The starting design was a 75-residue helical minibinder that rested its second and third helices against a rodent CARD domain-containing protein. All structures and binding effects described here were computed, and would need confirming by experiment.

Target sequence: MDEADRQLLRRCRVRLVSELQVAPLWDALLSRELFTPDMVEDIQLAGSGSRRDQARQLVIDLETRGRQALPLFISCLEDTGQDTLASLLRTSRCSGFAFGSW

Starting binder sequence: SIRYYIREAERLLAEVEDPQTRLLLRVARRILVALAAGGPEAERQARRFRRVRRSLAAHPLMRPFVAYIDRVLAQ

In silico complex, binder last:
């Protein structure tokens, strides 16, 4: 993943952990080959296994998935009807303040 | 032995209904099966175990499995 995409994910981390619905994502992530089956299991078991712990681990592991990781992830969000999050990532509107998207 | 822990994971999977606990058991079982077989898959699952060890150990039911895998990898 290039540095710009990594920085975008880090700016959006709080919003992603708060809002990401992981349950509909697993099949999309596998279908687009963004994660392997073992990697999906490792995300699902992270921490307490709560949605928040899984979302946090997913964002951490996404940084390791190559140059196309962020575009593929955005496509998975669109596949699963998470269009608000997909739009935020496409337009780079996430921040700790969100002021950069004004 | 590795066979004992594989059978124990399978026995627990026949009893446990909680999906999260079942996931932990399936992952531990797969790691144990790979370690018993050896070779490149054993190496991959050993690296995987190091990444997931803390999450597995947080669940009390999994602690005997984690302790045993620790011993196997220390050899």
């Amino acid at each position: 993943m290039d540095e710009a995409d990594r920085q975008l994910l880090r700016r959006c981390r709080v919003r992603l952990v708060s809002e990401l619905q992981v349950a509909p994502l697993w099949d999309a992530l596998l279908s687009r080959e963004l994660f392997t089956p073992d990697m999906v299991e490792d995300i699902q078991l992270a921490g307490s296994g709560s949605r928040r712990d899984q979302a946090r681990q997913l964002v951490i592991d996404l940084e390791t998935r190559g140059r196309q990781a962020l575009p593929l992830f955005i496509s998975c969000l669109e596949d699963t009807g998470q269009d608000t999050l997909a739009s935020l990532l496409r337009t780079s509107r996430c921040s700790g303040f969100a002021f950069g998207s004004w | 032995s590795i066979r004992y822990y594989i059978r124990e994971a399978e026995r627990l999977l026949a009893e446990v209904e909680d999906p999260q606990t079942r996931l932990l058991l399936r992952v531990a079982r797969r790691i144990l099966v790979a370690l018993a077989a050896g070779g490149p898959e054993a190496e991959r699952q050993a690296r995987r175990f190091r990444r997931v060890r803390r999450s597995l150990a947080a669940h009390p039911l999994m602690r005997p499995f984690v302790a045993y895998i620790d011993r196997v990898l220390a050899q």

Binder residues L23, L24, V27, V52 and S55 surrounded target L45. Nearby, binder R30 and R48 formed salt bridges to an acidic patch on the target helix, comprising D38, E41 and D42, while binder Q20 and S55 hydrogen-bonded to the target backbone. Each round made substitutions in the best binder so far, termed the parent sequence.

## Round 1: L23I+V27L

Against the parent sequence, L23I+V27L lost heavily on predicted binding. Both original residues had packed against target E41 and L45 from helix 2, and the variant could not be placed reliably. Because both substitutions preserved hydrophobicity, side-chain shape probably mattered at one or both sites. The parent sequence was kept.

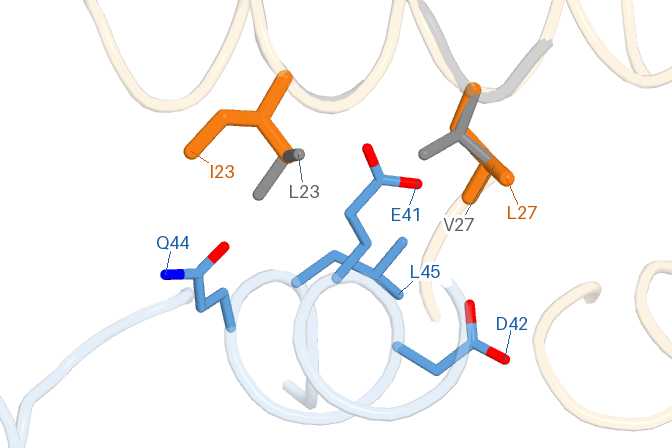
L23I+V27L laid onto the earlier pose, with old side chains in gray, new ones in orange and target E41, D42, Q44 and L45 in blue. In every panel, a dashed line is a polar contact in that particular model; a bond that most other predictions lack is treated as absent in the text.

## Round 2: L23K+V52I

The takeaway for L23K+V52I was that modelled binding deteriorated sharply. Binder L23 and V52 had flanked target L45, and no dependable complex emerged without them. Lysine may have brought an unwelcome charge into this nonpolar contact, or isoleucine may have crowded it. Neither was retained.

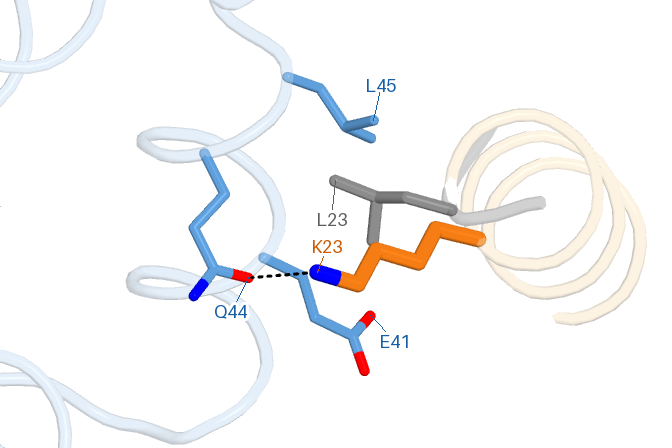
L23K beside target E41, Q44 and L45.

## Round 3: Q20I+R48K

It seemed that Q20I+R48K left predicted affinity far lower. Isoleucine could not reproduce the side-chain hydrogen bond from binder Q20 to the backbone of target Q44, and lysine lacked the broad guanidinium group with which binder R48 spanned the acidic patch. With the variant's position uncertain, these explanations remained inferences, and the pair was dropped.

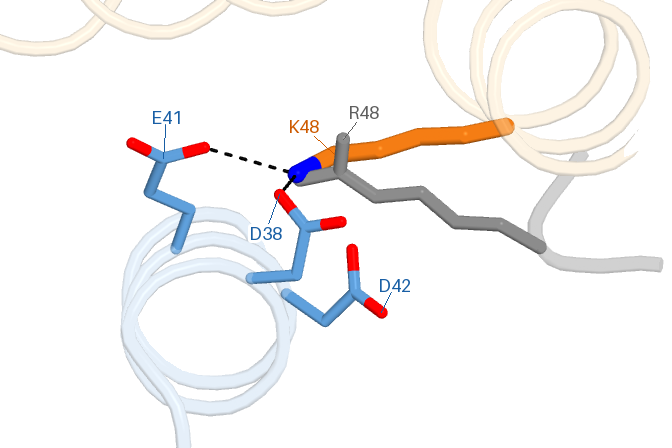
R48K near target D38, E41 and D42.

## Round 4: R48L+V52L

With R48L+V52L swapped in, the design ended up a much weaker binder in the model. No reliable arrangement was found. Leucine removed the charge that binder R48 had offered target D38, E41 and D42, a plausible cause, although extra bulk at binder position 52 could also have interfered. The parent sequence stood.

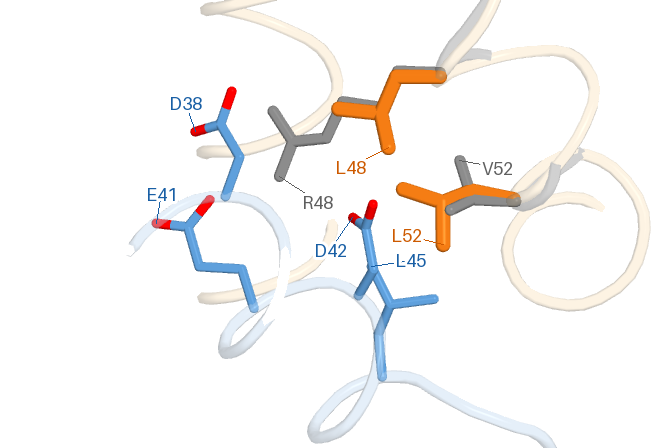
R48L+V52L overlaid on the earlier pose, with target D38, E41, D42 and L45.

## Round 5: L23R+Q45Y

Once L23R+Q45Y was introduced, the binder was predicted to bind far more weakly. Binder L23 had lain against target E41, Q44 and L45, and binder Q45 had hydrogen-bonded to target D38. The larger replacements may have fitted poorly, but the complex was too uncertain to show how. Both were discarded.

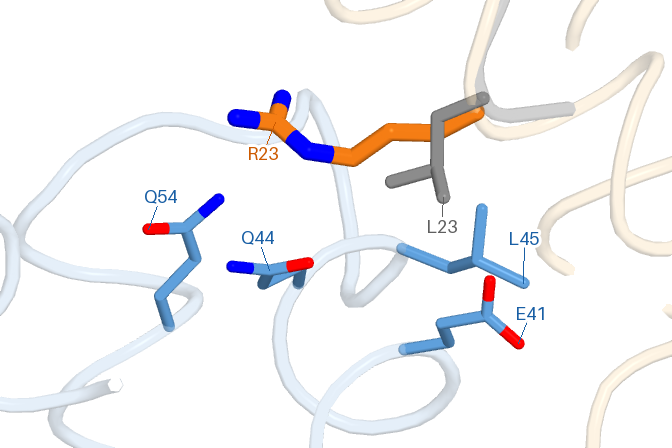
L23R with target E41, Q44, L45 and Q54.

## Round 6: Q20R+L73V

Where Q20R+L73V was made, computed affinity climbed. Binder Q20 had hydrogen-bonded to the backbone of target Q44. Arginine instead bonded to the backbone of target L45, G47 and S48 and packed against L45 and S48. Its length and hydrogen-bond donors appeared well suited to exposed carbonyls where the target helix gave way to a loop.

Binder position 73, in helix 4, had no persistent target contact before or after, making Q20R the likelier contributor, although it was not tested alone. This variant became the parent sequence.

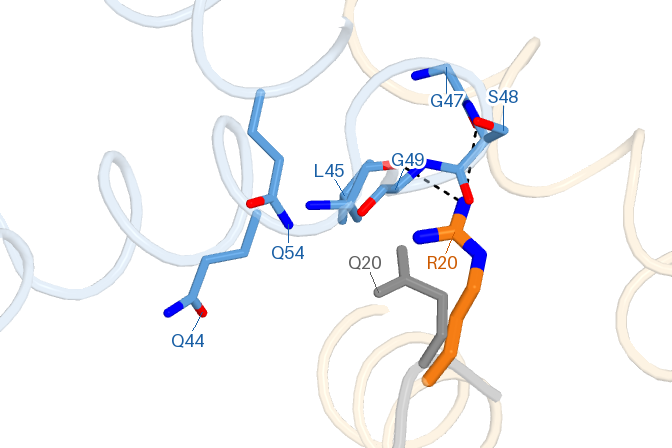
Q20R with target Q44, L45, G47, S48 and G49.

## Round 7: L24D+V52A

Compared with the new parent sequence, L24D+V52A was expected to lose on binding by a wide margin. Binder L24 and V52 had both touched target L45, and the variant had no well-defined placement. A carboxylate beside that leucine, or the reduced cover provided by alanine, could have undermined the hydrophobic cluster. Neither was carried forward.

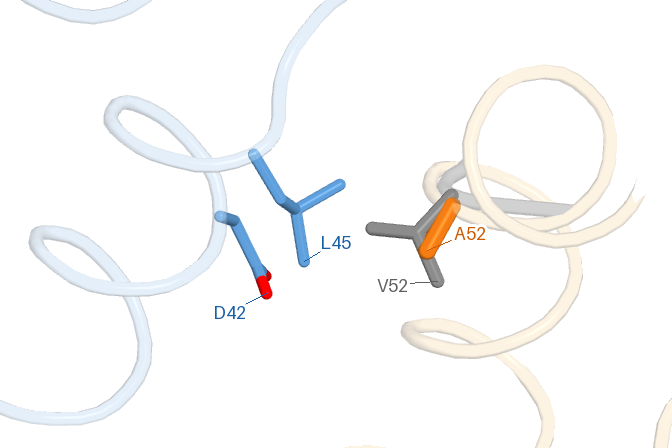
V52A superimposed on the earlier pose, with target D42 and L45.

## Round 8: R20Q+S55M

For R20Q+S55M, the upshot was a steep deterioration in predicted binding. The pair removed the arginine that engaged the target loop and the serine that hydrogen-bonded to the backbone of target G47, leaving no trustworthy pose. Since the starting design had docked with Q20, methionine probably added to the damage. The parent sequence was unchanged.

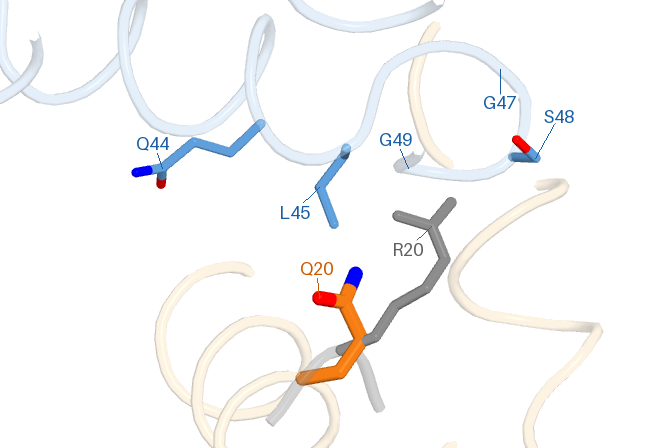
R20Q alongside target Q44, L45, G47, S48 and G49.

## Round 9: L23F+R48H

L23F+R48H appeared to leave modelled affinity much lower. The variant's contacts could not be assigned with confidence. Phenylalanine may have been too bulky for the space binder L23 occupied beside target Q44 and L45, while histidine, shorter and mostly neutral, was unlikely to replace the salt bridges of binder R48. The pair was set aside.

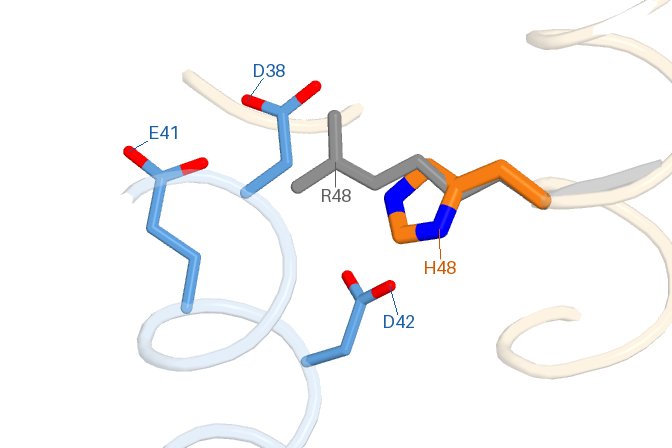
R48H laid onto the earlier pose, with target D38, E41 and D42.

## Round 10: L23N+L24M

Swapping in L23N+L24M gave a far weaker predicted binder. These adjacent binder leucines had both packed against target L45, and no convincing complex was obtained after their replacement. Polar asparagine and flexible methionine may have provided a poorer nonpolar surface, though their effects were not separated. Both leucines stayed.

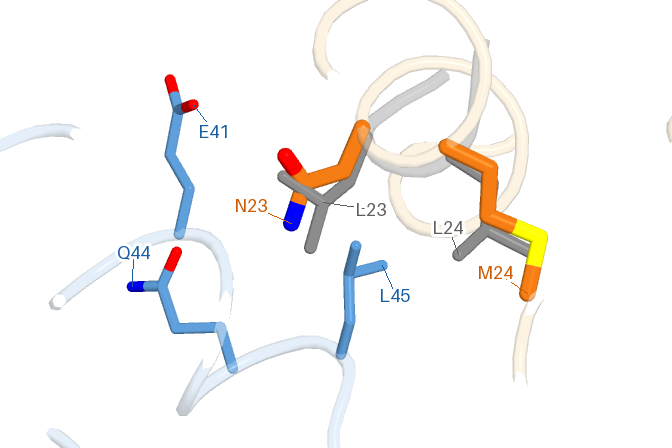
L23N+L24M next to target E41, Q44 and L45.

## Round 11: R30L+S55P

Once R30L+S55P was in place, computed binding became much weaker. Binder R30 had formed salt bridges with target D38 and E41, whereas leucine only grazed E41. Proline at binder position 55 still contacted target L45 but lost the hydrogen bond to the backbone of target G47, and may also have strained helix 3. Either polar loss could have contributed, and the variant was dropped.

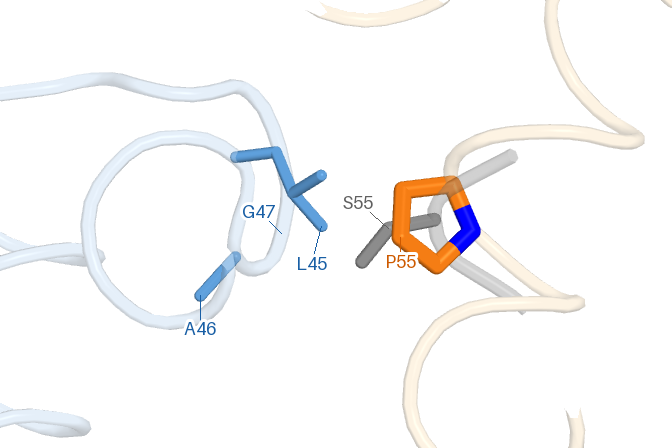
S55P with target L45, A46 and G47.

## Round 12: L23R+L24Q

Where L23R+L24Q was made, predicted affinity fell sharply. Both new side chains still touched target L45, but binder position 23 no longer reached target E41. That glutamate also lost its packing with binder V27 and its salt bridge with binder R30, suggesting that the disturbance had spread along helix 2. The parent sequence was retained.

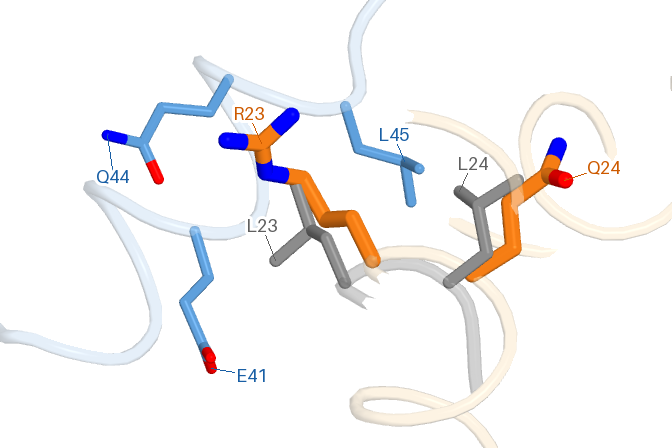
L23R+L24Q near target E41, Q44 and L45.

## Round 13: R48H+S55Y

Against the parent sequence, R48H+S55Y lost badly on modelled binding. No reliable binding mode emerged. Histidine probably weakened the attraction that binder R48 had provided to the acidic patch, and tyrosine may not have fitted where binder S55 approached target L45 and G47. Neither substitution was adopted.

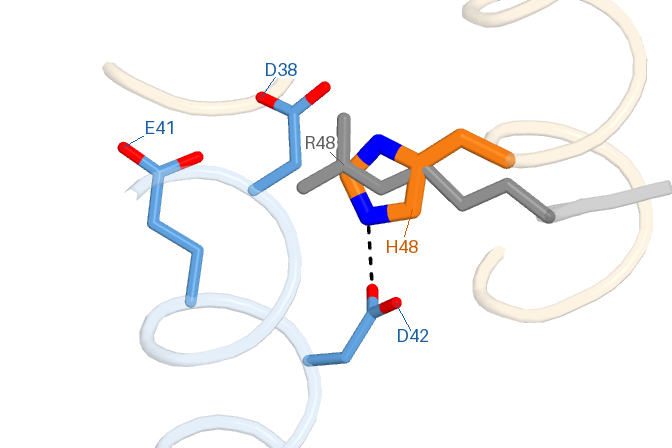
R48H beside target D38, E41 and D42.

## Round 14: R30L+S55F

The finding for R30L+S55F was that predicted binding deteriorated greatly. Although the pose was unresolved, leucine could not replace the salt bridges to target D38 and E41, nor phenylalanine a hydroxyl bond to the target G47 backbone. As in round 11, two polar side chains had become nonpolar together, so the cause could not be apportioned. The pair was discarded.

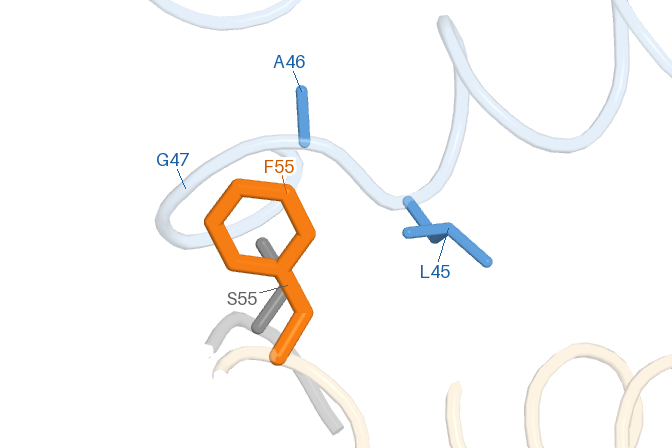
S55F near target L45, A46 and G47.

## Round 15: R20H+R30K

It seemed that R20H+R30K left computed affinity about where it was. Histidine gave up the backbone hydrogen bonds of binder R20 but lay against target L45, S48 and G49. Lysine kept the salt bridge to target D38 and lost that to target E41. Ring packing and the conserved positive charge may have sufficed to maintain the interface. Without a clear gain, the parent sequence remained.

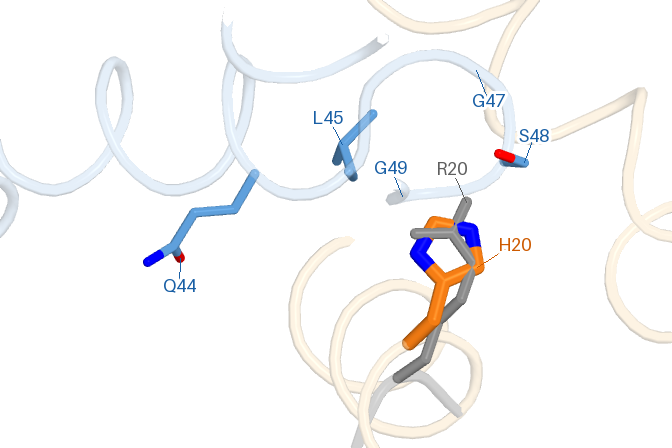
R20H with target Q44, L45, G47, S48 and G49.

## Round 16: R48K+V52N

With R48K+V52N swapped in, the design was predicted to bind much like the parent sequence. Lysine bridged only to target D42, where arginine had spanned the acidic patch. Asparagine exchanged valine's packing against target D42 for a hydrogen bond and still touched target L45.

Elsewhere, binder R26 gained a salt bridge to target E41, and binder R20 and R30 gained hydrogen bonds to the backbones of target Q44 and D38, respectively. Binder R20 lost contact with target S48, as did binder V27 with target E41. These shifts may have balanced out, showing that R48K could be tolerated in a setting different from round 3. The variant was not carried forward.

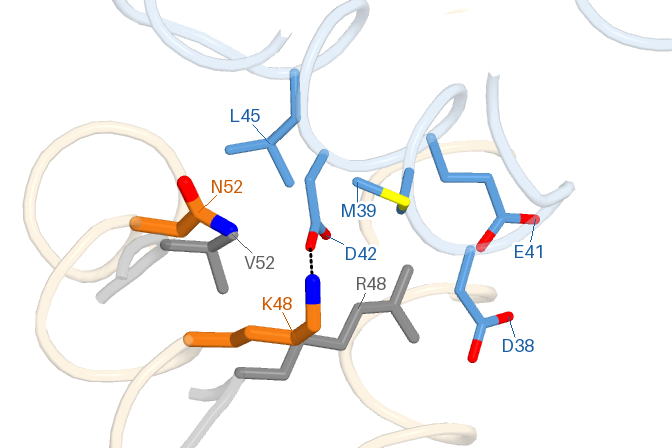
R48K+V52N with target D38, M39, E41, D42 and L45.

## Round 17: R20E+R30H

Once R20E+R30H was introduced, the design became a far weaker binder in the model. Glutamate lost the hydrogen bonds of binder R20 and merely brushed target G49, while histidine replaced the salt bridges of binder R30 with a marginal contact to target D38. Unlike round 15, neither replacement made a substantial contact, which plausibly explained the difference. Neither was kept.

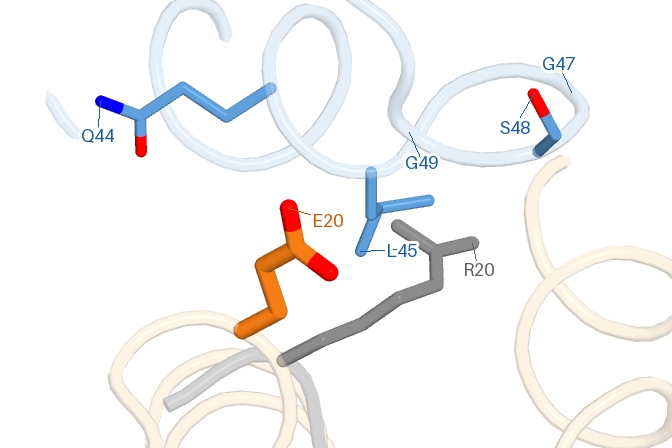
R20E near target Q44, L45, G47, S48 and G49.

## Round 18: R30N+R48Y

Where R30N+R48Y was made, expected affinity dropped steeply. Both arginines had paired with the target's acidic patch, and the variant could not be positioned with any certainty. Neutral hydrogen-bonding groups were apparently inadequate replacements for their combined charge. The parent sequence stood.

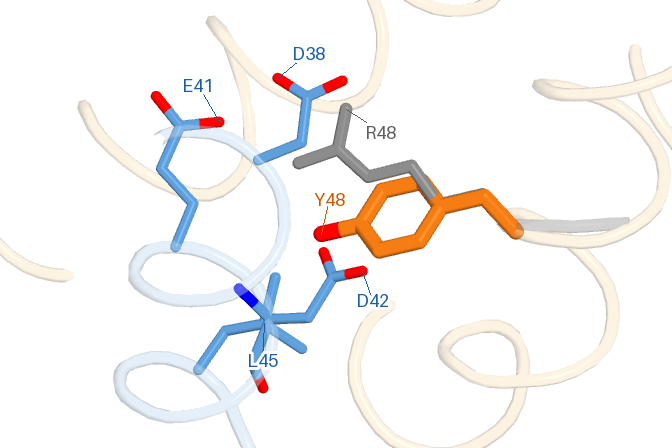
R48Y overlaid on the earlier pose, with target D38, E41, D42 and L45.

## Round 19: L13E+R30K

Against the parent sequence, L13E+R30K won on predicted binding. Lysine preserved the salt bridges to target D38 and E41 and added packing against E41, which also gained a salt bridge from binder R26. The shorter side chain may have let neighbouring positive charges share that glutamate. Binder position 13, in helix 1, made no lasting target contact in either form, but an indirect effect remained possible, particularly as R30K had only tied when paired with R20H. Both substitutions were kept.

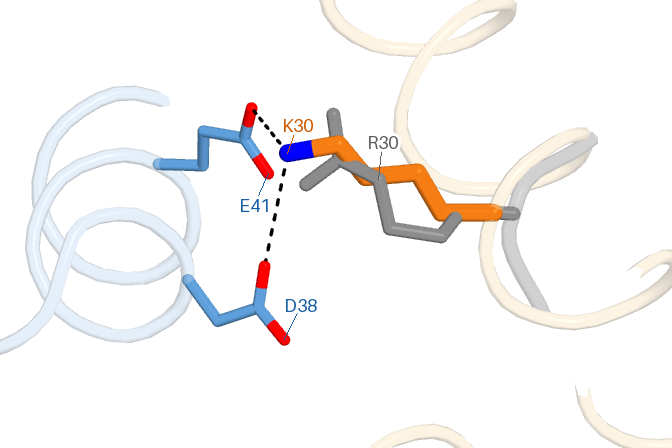
R30K with target D38 and E41.

## Final design and target preferences

The best design overall carried L13E+Q20R+R30K+L73V. It had a confidently modelled interface and was predicted to bind far better than the starting design.

Final binder sequence: SIRYYIREAERLEAEVEDPRTRLLLRVARKILVALAAGGPEAERQARRFRRVRRSLAAHPLMRPFVAYIDRVVAQ

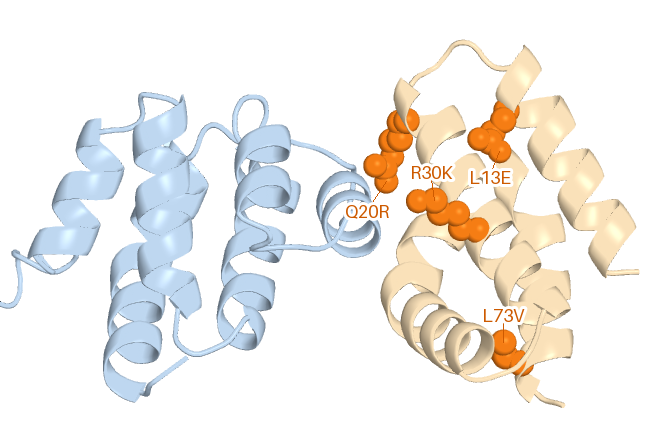
The whole final complex, with the target in pale blue, the binder in pale orange and side chains that differ from the start as orange spheres.

The predictions favored a close-fitting aliphatic surface around target L45, supplied by binder L23, L24, V27 and V52. Every pair that altered position 23, 24 or 27 fared much worse, even with conservative replacements. Position 52 accepted asparagine alongside R48K.

At the target's acidic patch, they favored long, positively charged side chains. Binder K30 and R48 were supported in the final complex by binder R26, which paired with target E41, and binder R51, which paired with target D42. Lysine or arginine could serve at positions 30 and 48, depending on context. Binder Q45 kept its hydrogen bond to target D38, while binder E41 remained close to that like charge, a possible repulsion that was never tested.

At the target loop, the favored arrangement was arginine at binder position 20 and a small serine at 55, both hydrogen-bonding to backbone, although histidine at 20 was tolerated alongside R30K. Because all substitutions came in pairs, individual preferences were inferred. Overall, the predictions argued against polar or bulky replacements for binder L23 and L24, loss of positive charge at 30 or 48, an acid at 20, and proline or large side chains at 55.